# Nanobody mutations against a MerR-family regulator from Bacillaceae

The target is a DNA-binding transcriptional regulator of the MerR family from Bacillaceae, possibly just one domain of it, and the binder is a nanobody. Residues are numbered sequentially along each chain shown.

Target sequence: MRIGEFIQVVHSTKDTVRHYEELGLIVPKRDSSYRSYQQKDVQDFQAIKEMQSLGLTLKEVQTFFEMKRTNGCGSDQLLQGVKLKLEKKRLEIQEQEKELKNKRLQVEGLISSLDRL

Starting nanobody: EVQLVESGGGLVQAGGSLRLSCAASGRTNLISYMGWFRQAPGKERTFVARINLGDGSTYYADSVKGRFTISRDNAKNTVYLQMNSLKPEDTAIYYCAAPSGLLSWFGDSYWGQGTQVTVSS

Nothing here was measured: the structures are predicted, and each effect on binding is a computational call based on how a structure prediction model scored the interface.

## CDR3, residues 101 to 108

The first mutant changed four CDR3 residues of the nanobody: Leu102 to Arg, Phe106 to Tyr, Gly107 to Leu and Asp108 to Phe. It is less likely to bind than the starting design, by the model, so the starting design remained the incumbent. Neither version could be placed on the target with confidence. With no trustworthy contacts on either side, the structures cannot say which of the four mutations hurt.

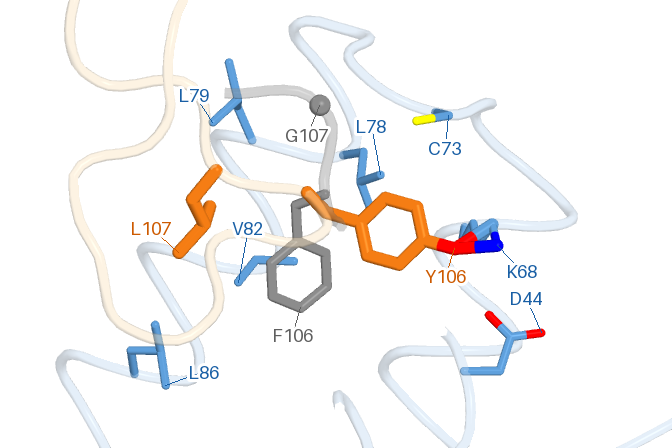
Close-up of Phe106 to Tyr and Gly107 to Leu near target residues Asp44, Lys68, Cys73, Leu78, Leu79, Val82 and Leu86, with old side chains gray, new ones orange and the target's residues blue. Only one of the repeated predictions is pictured each time, with dashes for its possible hydrogen bonds; the description keeps to bonds found in a majority of the models.

The next mutant combined Gly101 to Asp, Leu102 to Gly, Trp105 to Ser and Asp108 to Ser in the same loop. The modelled interface deteriorated, and none of this was kept. The set removed two large greasy side chains and added a negative charge, but again the model settled on no reliable placement before or after, so the loss has no contact-level explanation.

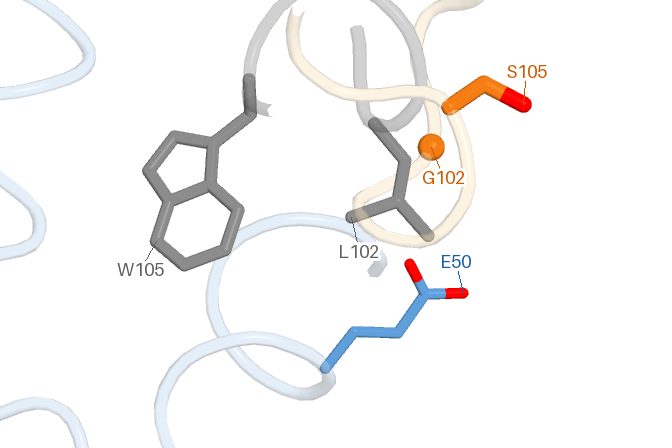
Close-up of Trp105 to Ser and Leu102 to Gly near target residue Glu50, with the old binder laid onto the new pose.

Another four-part mutant paired Leu30 to Ile in CDR1 with Gly101 to Phe, Phe106 to Leu and Asp108 to Leu in CDR3. Computed binding went up, and this mutant became the incumbent. It also gave the first interface that could be read. Phe101 lay against the target's Gln46 and Glu50, and its backbone hydrogen-bonded to Glu50. Leu106 sat against Leu78, Leu79 and Val82 while pairing backbone to backbone with Gly74, and Leu108 rested on Leu79. Ile30 made no lasting contact. Greasy leucines probably suit this greasy patch of the target better than the charged Asp108 did, though the four mutations were never separated.

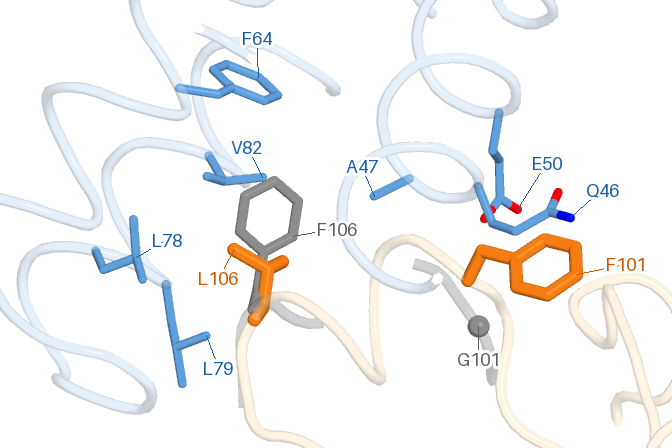
Close-up of Phe106 to Leu and Gly101 to Phe near target residues Gln46, Ala47, Glu50, Phe64, Leu78, Leu79 and Val82.

## Tyr59 in CDR2 and the start of CDR3

Next came a single mutation in CDR2, Tyr59 to Gln. Predicted binding was essentially unchanged, and the incumbent stayed. Tyr59 had lain against the target's Met1, Val9 and Gln39, with a hydrogen bond to Gln39; Gln59 only grazed Val9. A salt bridge between the nanobody's Lys65 and the target's Glu5 also disappeared. That so much contact could go at so little cost suggests this edge contributed little to the score.

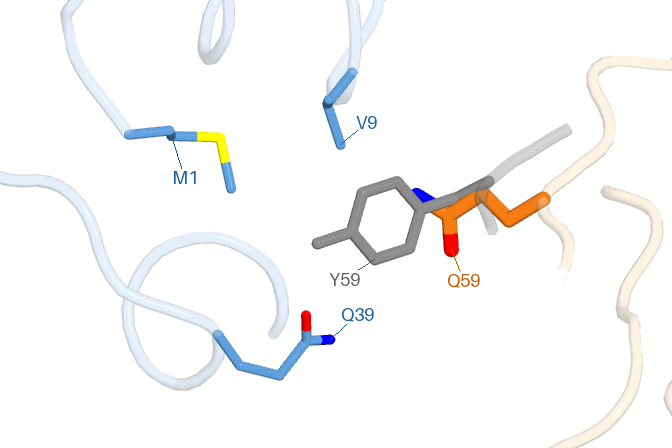
Close-up of Tyr59 to Gln near target residues Met1, Val9 and Gln39.

Ser100, near the start of CDR3, was then changed to His. This mutant is less likely to bind, by the model, and was dropped. In the incumbent, Ser100 touched the target's Glu50 only lightly; with His100, the model lost its confident placement altogether. The larger side chain may simply fit poorly here.

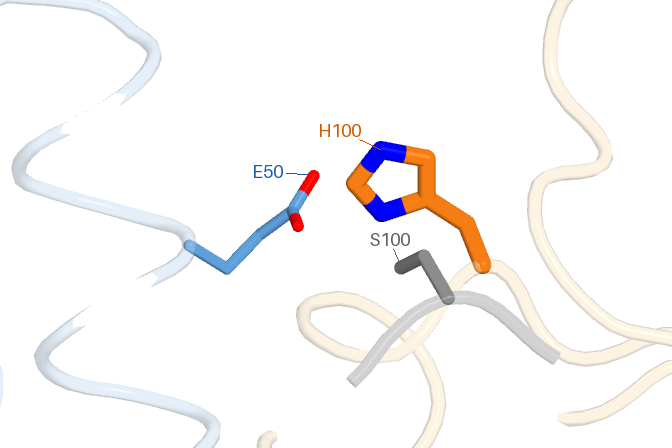
Close-up of Ser100 to His near target residue Glu50.

One residue earlier, Pro99 was changed to Ala. The mutation is predicted to stabilize the complex by a large margin, and it was carried forward. Yet neither Pro99 nor Ala99 held any steady contact with the target. Elsewhere, the nanobody's Asp55 gained a hydrogen bond to the target's His11, while Ser57 lost its contact with His11, Tyr59 its contact with Val9, and Lys65 its salt bridge with Glu5. That balance does not account for so large a gain. Proline is the more rigid residue, so an effect on the loop's shape is possible, but the contacts do not show one.

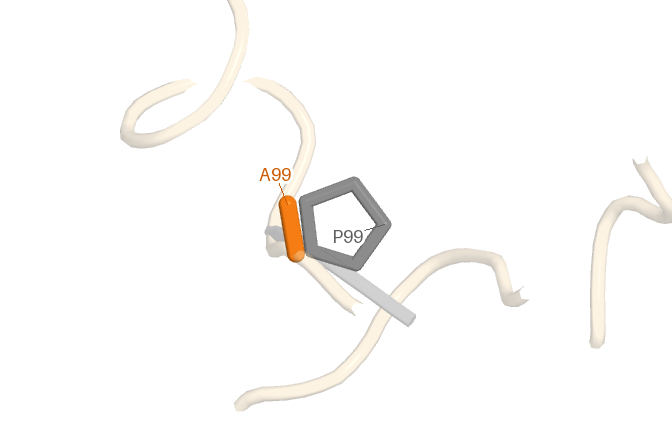
Close-up of Pro99 to Ala, with no target residue close enough to be drawn.

## CDR1, Ser100 and Ser104

In CDR1, Ile31 was changed to Leu. The model saw no real difference, and Ile31 stayed. Neither side chain made steady contact with the target, and the two are alike in size and greasiness, so a flat result is unsurprising.

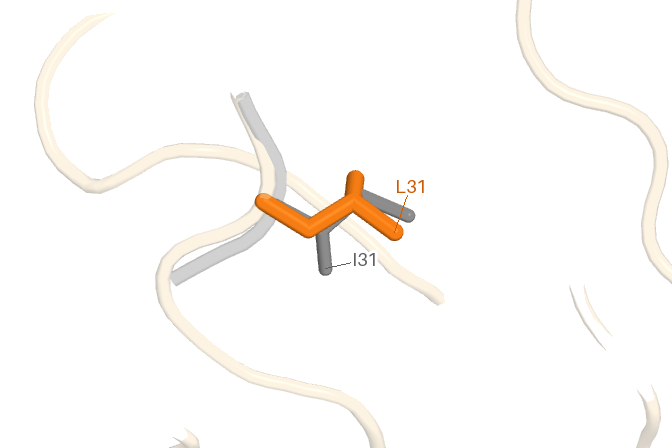
Close-up of Ile31 to Leu, with no target residue close enough to be drawn.

Ser100 was revisited, this time changed to Ile. The mutation is predicted to destabilize the complex severely, and it was rejected. In the incumbent, Ser100 hydrogen-bonded to Glu50. Ile100 has no polar group on its side chain to replace that bond, and it held no steady contact. The hydrogen bonds from Ser32 and from the backbone of Phe101 to Glu50 vanished too, as did the one from Asp55 to His11. Phe101 picked up contacts with Gln43 and Ala47, evidently too little to compensate.

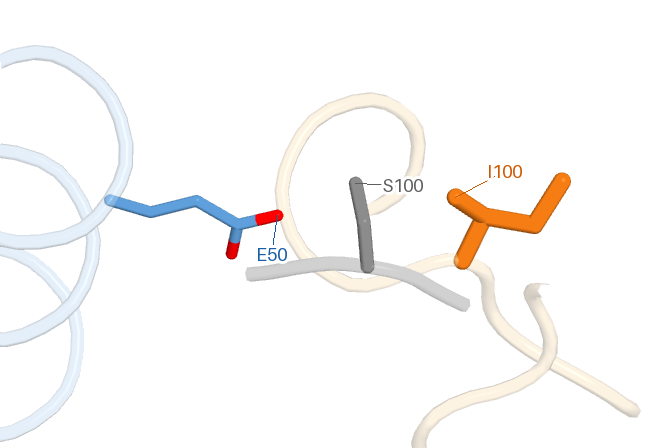
Close-up of Ser100 to Ile near target residue Glu50.

Ser104, in the middle of CDR3, was changed to Ala. The score barely moved, and the incumbent was retained. Neither residue steadily touched the target, so swapping one small side chain for another left little to gain or lose.

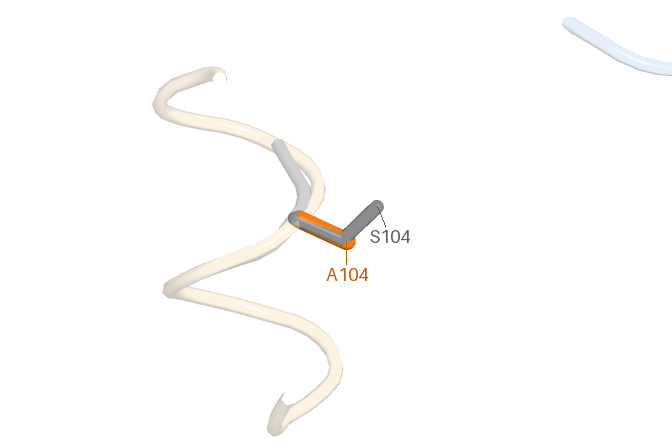
Close-up of Ser104 to Ala, with no target residue close enough to be drawn.

A broader mutant took Leu30 (by now Ile30) to Leu, Ser100 to Tyr, Gly107 to Met and Leu108 to Asp. Computed binding went down sharply, and the incumbent stood. Its Ser100 bond to Glu50, its light touch of Gly107 on Cys73 and its Leu108 contact with Leu79 could no longer be relied on, because the whole placement became uncertain. A charged Asp108 would be expected to suit Leu79 badly, but the four mutations cannot be told apart.

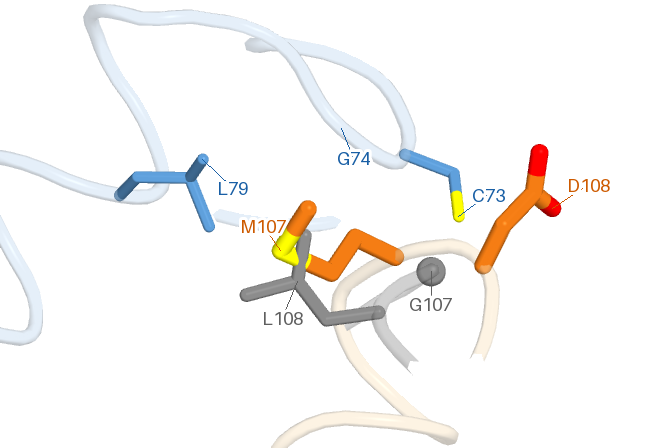
Close-up of Gly107 to Met and Leu108 to Asp near target residues Cys73, Gly74 and Leu79.

## The greasy and aromatic side chains of CDR3

The following mutant changed Phe101 to His, Trp105 to Tyr, Leu106 to Ile and Leu108 to Ile. The modelled interface deteriorated, and the set was discarded. Ile106 and Ile108 reproduced the leucines' contacts, and His101 kept those of Phe101 while adding Ala47. The visible loss was at 105. Trp105 had hydrogen-bonded to Asp44 and covered Asp44, Ala47, Met51, Phe64, Phe65 and Lys68; Tyr105 lost that bond along with Met51 and Phe64. The smaller aromatic ring may therefore be part of the problem.

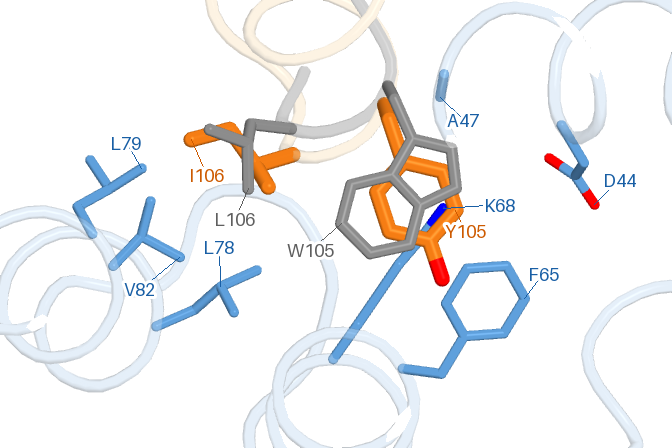
Close-up of Trp105 to Tyr and Leu106 to Ile near target residues Asp44, Ala47, Phe65, Lys68, Leu78, Leu79 and Val82.

Ser100 was next changed to Arg. The mutant is much less likely to bind, by the model, and was not kept. Arg100 did form a salt bridge with Glu50, as opposite charges should. But Phe101 lost its contact with Glu50, and Asp55 its hydrogen bond to His11. The long side chain may cost more in disturbed neighbors than its charge pairing returns.

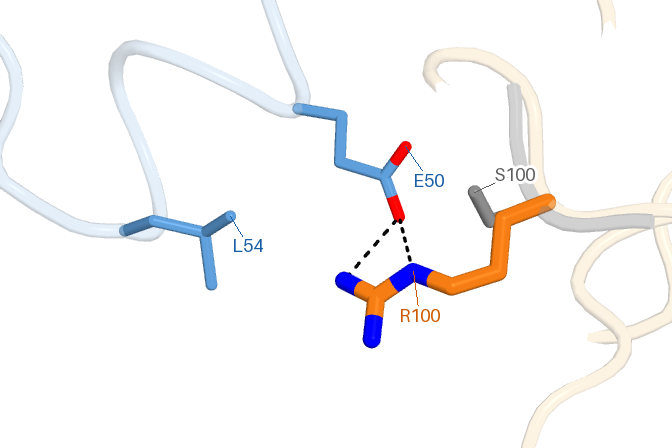
Close-up of Ser100 to Arg near target residues Glu50 and Leu54.

Another mutant joined Asp55 to Ser in CDR2 with Ser100 to Gly, Leu102 to Phe and Leu106 to Ile in CDR3. It is predicted to weaken the complex, and the incumbent held its place. Phe102 kept the backbone hydrogen bond to Glu50 and touched more of the target than Leu102 had, reaching Glu50, Phe64 and Val82 as well as Met51. Ile106 changed no contacts. Against that, Ser55 lost the bond to His11 and Gly100 the bond to Glu50, while Trp105 no longer rested on Asp44. The lost polar contacts may outweigh the added greasy ones.

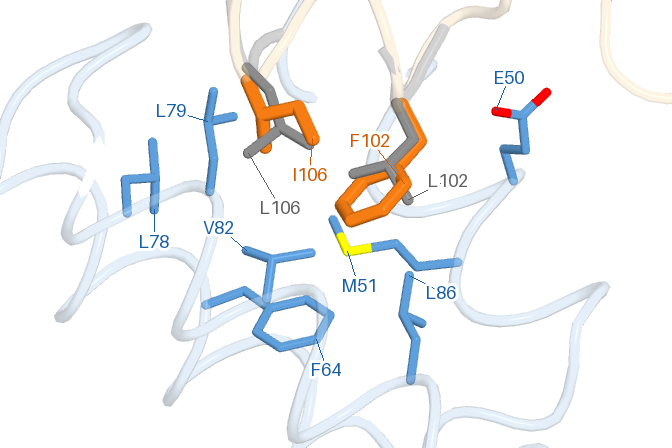
Close-up of Leu106 to Ile and Leu102 to Phe near target residues Glu50, Met51, Phe64, Leu78, Leu79, Val82 and Leu86.

Four mutations then went in together: Arg50 to His and Asp55 to Ile in CDR2, and Phe101 to Arg and Trp105 to Leu in CDR3. Computed binding fell heavily, and none was adopted. Arg101 gained a hydrogen bond to Gln46 and contact with Ala47. His50 lost a slight touch on Gln39 and Gln43, and Ile55 merely brushed His11 where Asp55 had hydrogen-bonded. Leu105 reached only Phe65 and Lys68. Losing Trp105's broad aromatic surface is a plausible contributor, but not a proven one.

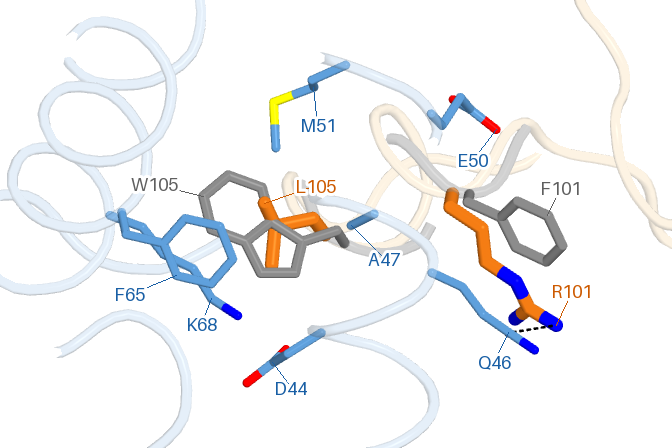
Close-up of Trp105 to Leu and Phe101 to Arg near target residues Asp44, Gln46, Ala47, Glu50, Met51, Phe65 and Lys68.

Leu108 alone was changed to Trp. The mutation is predicted to destabilize the complex, and Leu108 remained. Trp108 lost the contact with Leu79, and the nanobody shifted on the target. Phe101 gained Leu54, Val82 and Leu86, but the hydrogen bonds from Ser32 and Ser100 to Glu50 and from Asp55 to His11 were gone. Trp is probably too bulky for this spot.

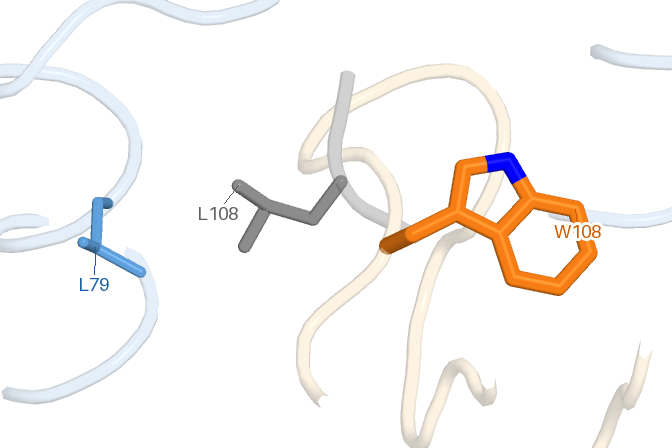
Close-up of Leu108 to Trp near target residue Leu79.

Trp105 was also tested alone, as Arg. By the model, this version is less likely to bind, and it went no further. Arg105 formed a salt bridge with Asp44 and lay against Gln43, but gave up the contacts with Ala47, Met51, Phe64 and Phe65 and the backbone hydrogen bond to Lys68. It also put its positive charge close to that of Lys68, which probably adds to the cost.

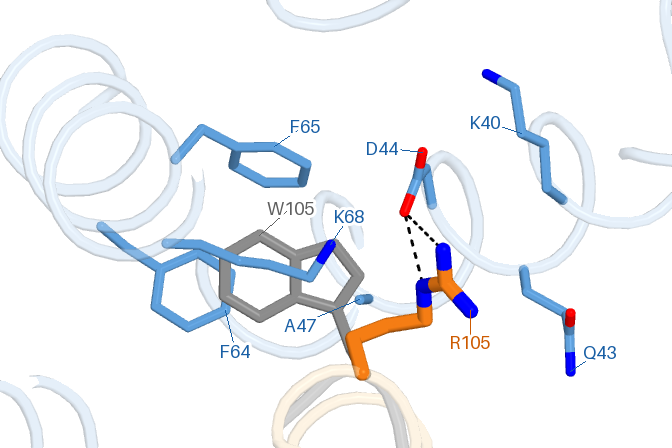
Close-up of Trp105 to Arg near target residues Lys40, Gln43, Asp44, Ala47, Phe64, Phe65 and Lys68.

## Tyr33 in CDR1, then CDR2 with CDR3

In CDR1, Tyr33 was changed to Leu. The modelled interface improved, and the mutant became the new incumbent. Neither Tyr33 nor Leu33 made steady contact with the target, and no other contact changed to explain the gain.

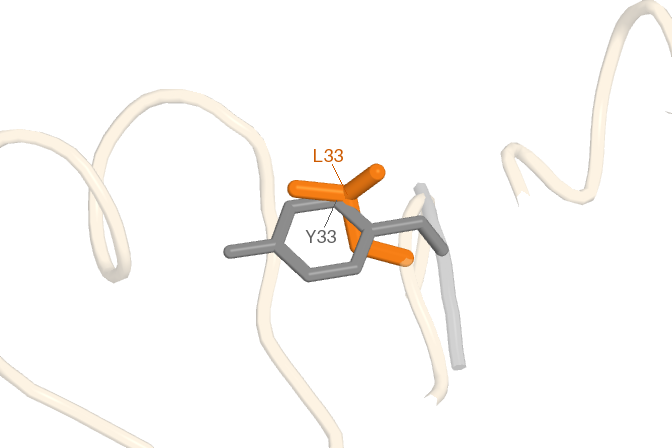
Close-up of Tyr33 to Leu, with no target residue close enough to be drawn.

On that background, Tyr59 to Trp in CDR2 was combined with Phe101 to Thr, Leu106 to Ala and Gly107 to Pro in CDR3. Computed binding dropped steeply, and the incumbent survived. The model no longer placed the nanobody confidently, leaving no dependable trace of Tyr59 on Gln39, Phe101 on Gln46 and Glu50, or Leu106 on its greasy patch. Thr101 and Ala106 are both smaller and would be expected to cover less, but no single mutation can be blamed.

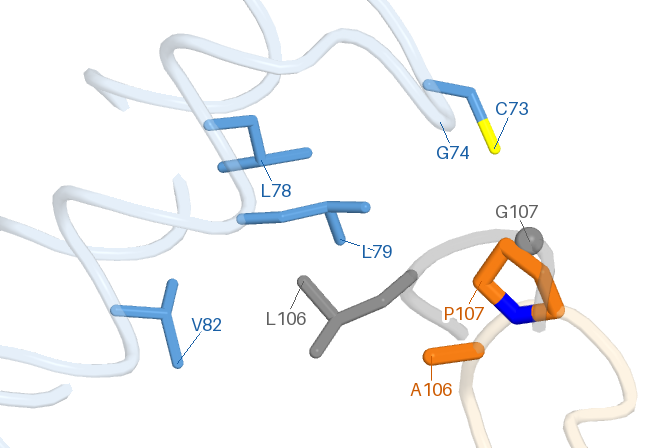
Close-up of Leu106 to Ala and Gly107 to Pro near target residues Cys73, Gly74, Leu78, Leu79 and Val82, with the mutant laid onto the earlier design's pose.

The best design overall was therefore the Tyr33 to Leu mutant, which also carries Leu30 to Ile, Pro99 to Ala, Gly101 to Phe, Phe106 to Leu and Asp108 to Leu. It is predicted to bind far better than the starting nanobody, through an interface the model places with confidence.

Final nanobody: EVQLVESGGGLVQAGGSLRLSCAASGRTNIISLMGWFRQAPGKERTFVARINLGDGSTYYADSVKGRFTISRDNAKNTVYLQMNSLKPEDTAIYYCAAASFLLSWLGLSYWGQGTQVTVSS

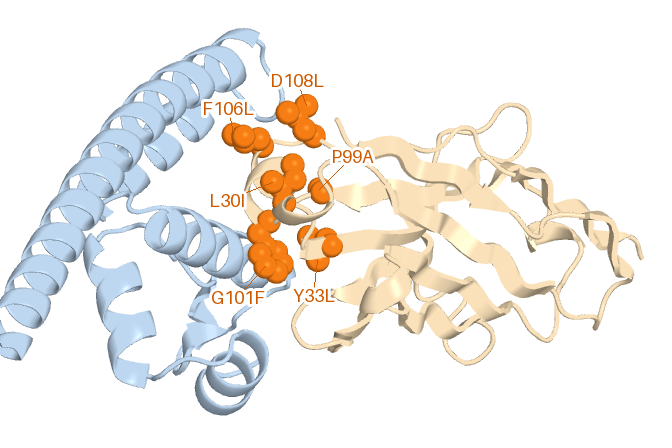
The whole final complex, with the target pale blue, the binder pale orange and the side chains that differ from the start shown as orange spheres.

## What this target wants from a binder

The predictions favor a CDR3 that is greasy and aromatic along most of its contact surface, with a few well-placed polar groups. Position 105 wants a Trp, which covers the target from Asp44 to Lys68. Arg alone was worse despite its salt bridge, and Tyr and Leu appeared only in losing combinations. Positions 106 and 108 favor medium-sized greasy side chains against Leu78, Leu79 and Val82. Ile kept the same contacts at both, though only within weaker mutants, while Trp108 was worse by itself.

Position 100 favors a small polar Ser beside Glu50. His, Ile and Arg each lowered the prediction alone, so a salt bridge to Glu50 is no substitute for a good fit. Phe101 appears useful against Gln46 and Glu50, and Asp55 against His11, but their replacements were only tried alongside other mutations. Tyr59 looks less critical: Gln was tolerated there, at least in an earlier background.

Not everything that matters touches the target. Ala99 and Leu33 both improved the prediction without steady contacts, for reasons the model does not reveal, so positions behind the interface deserve testing too. What the predictions advise against is bulk at 100 or 108, charge in place of Trp105, and trusting one new contact to make up for several lost ones.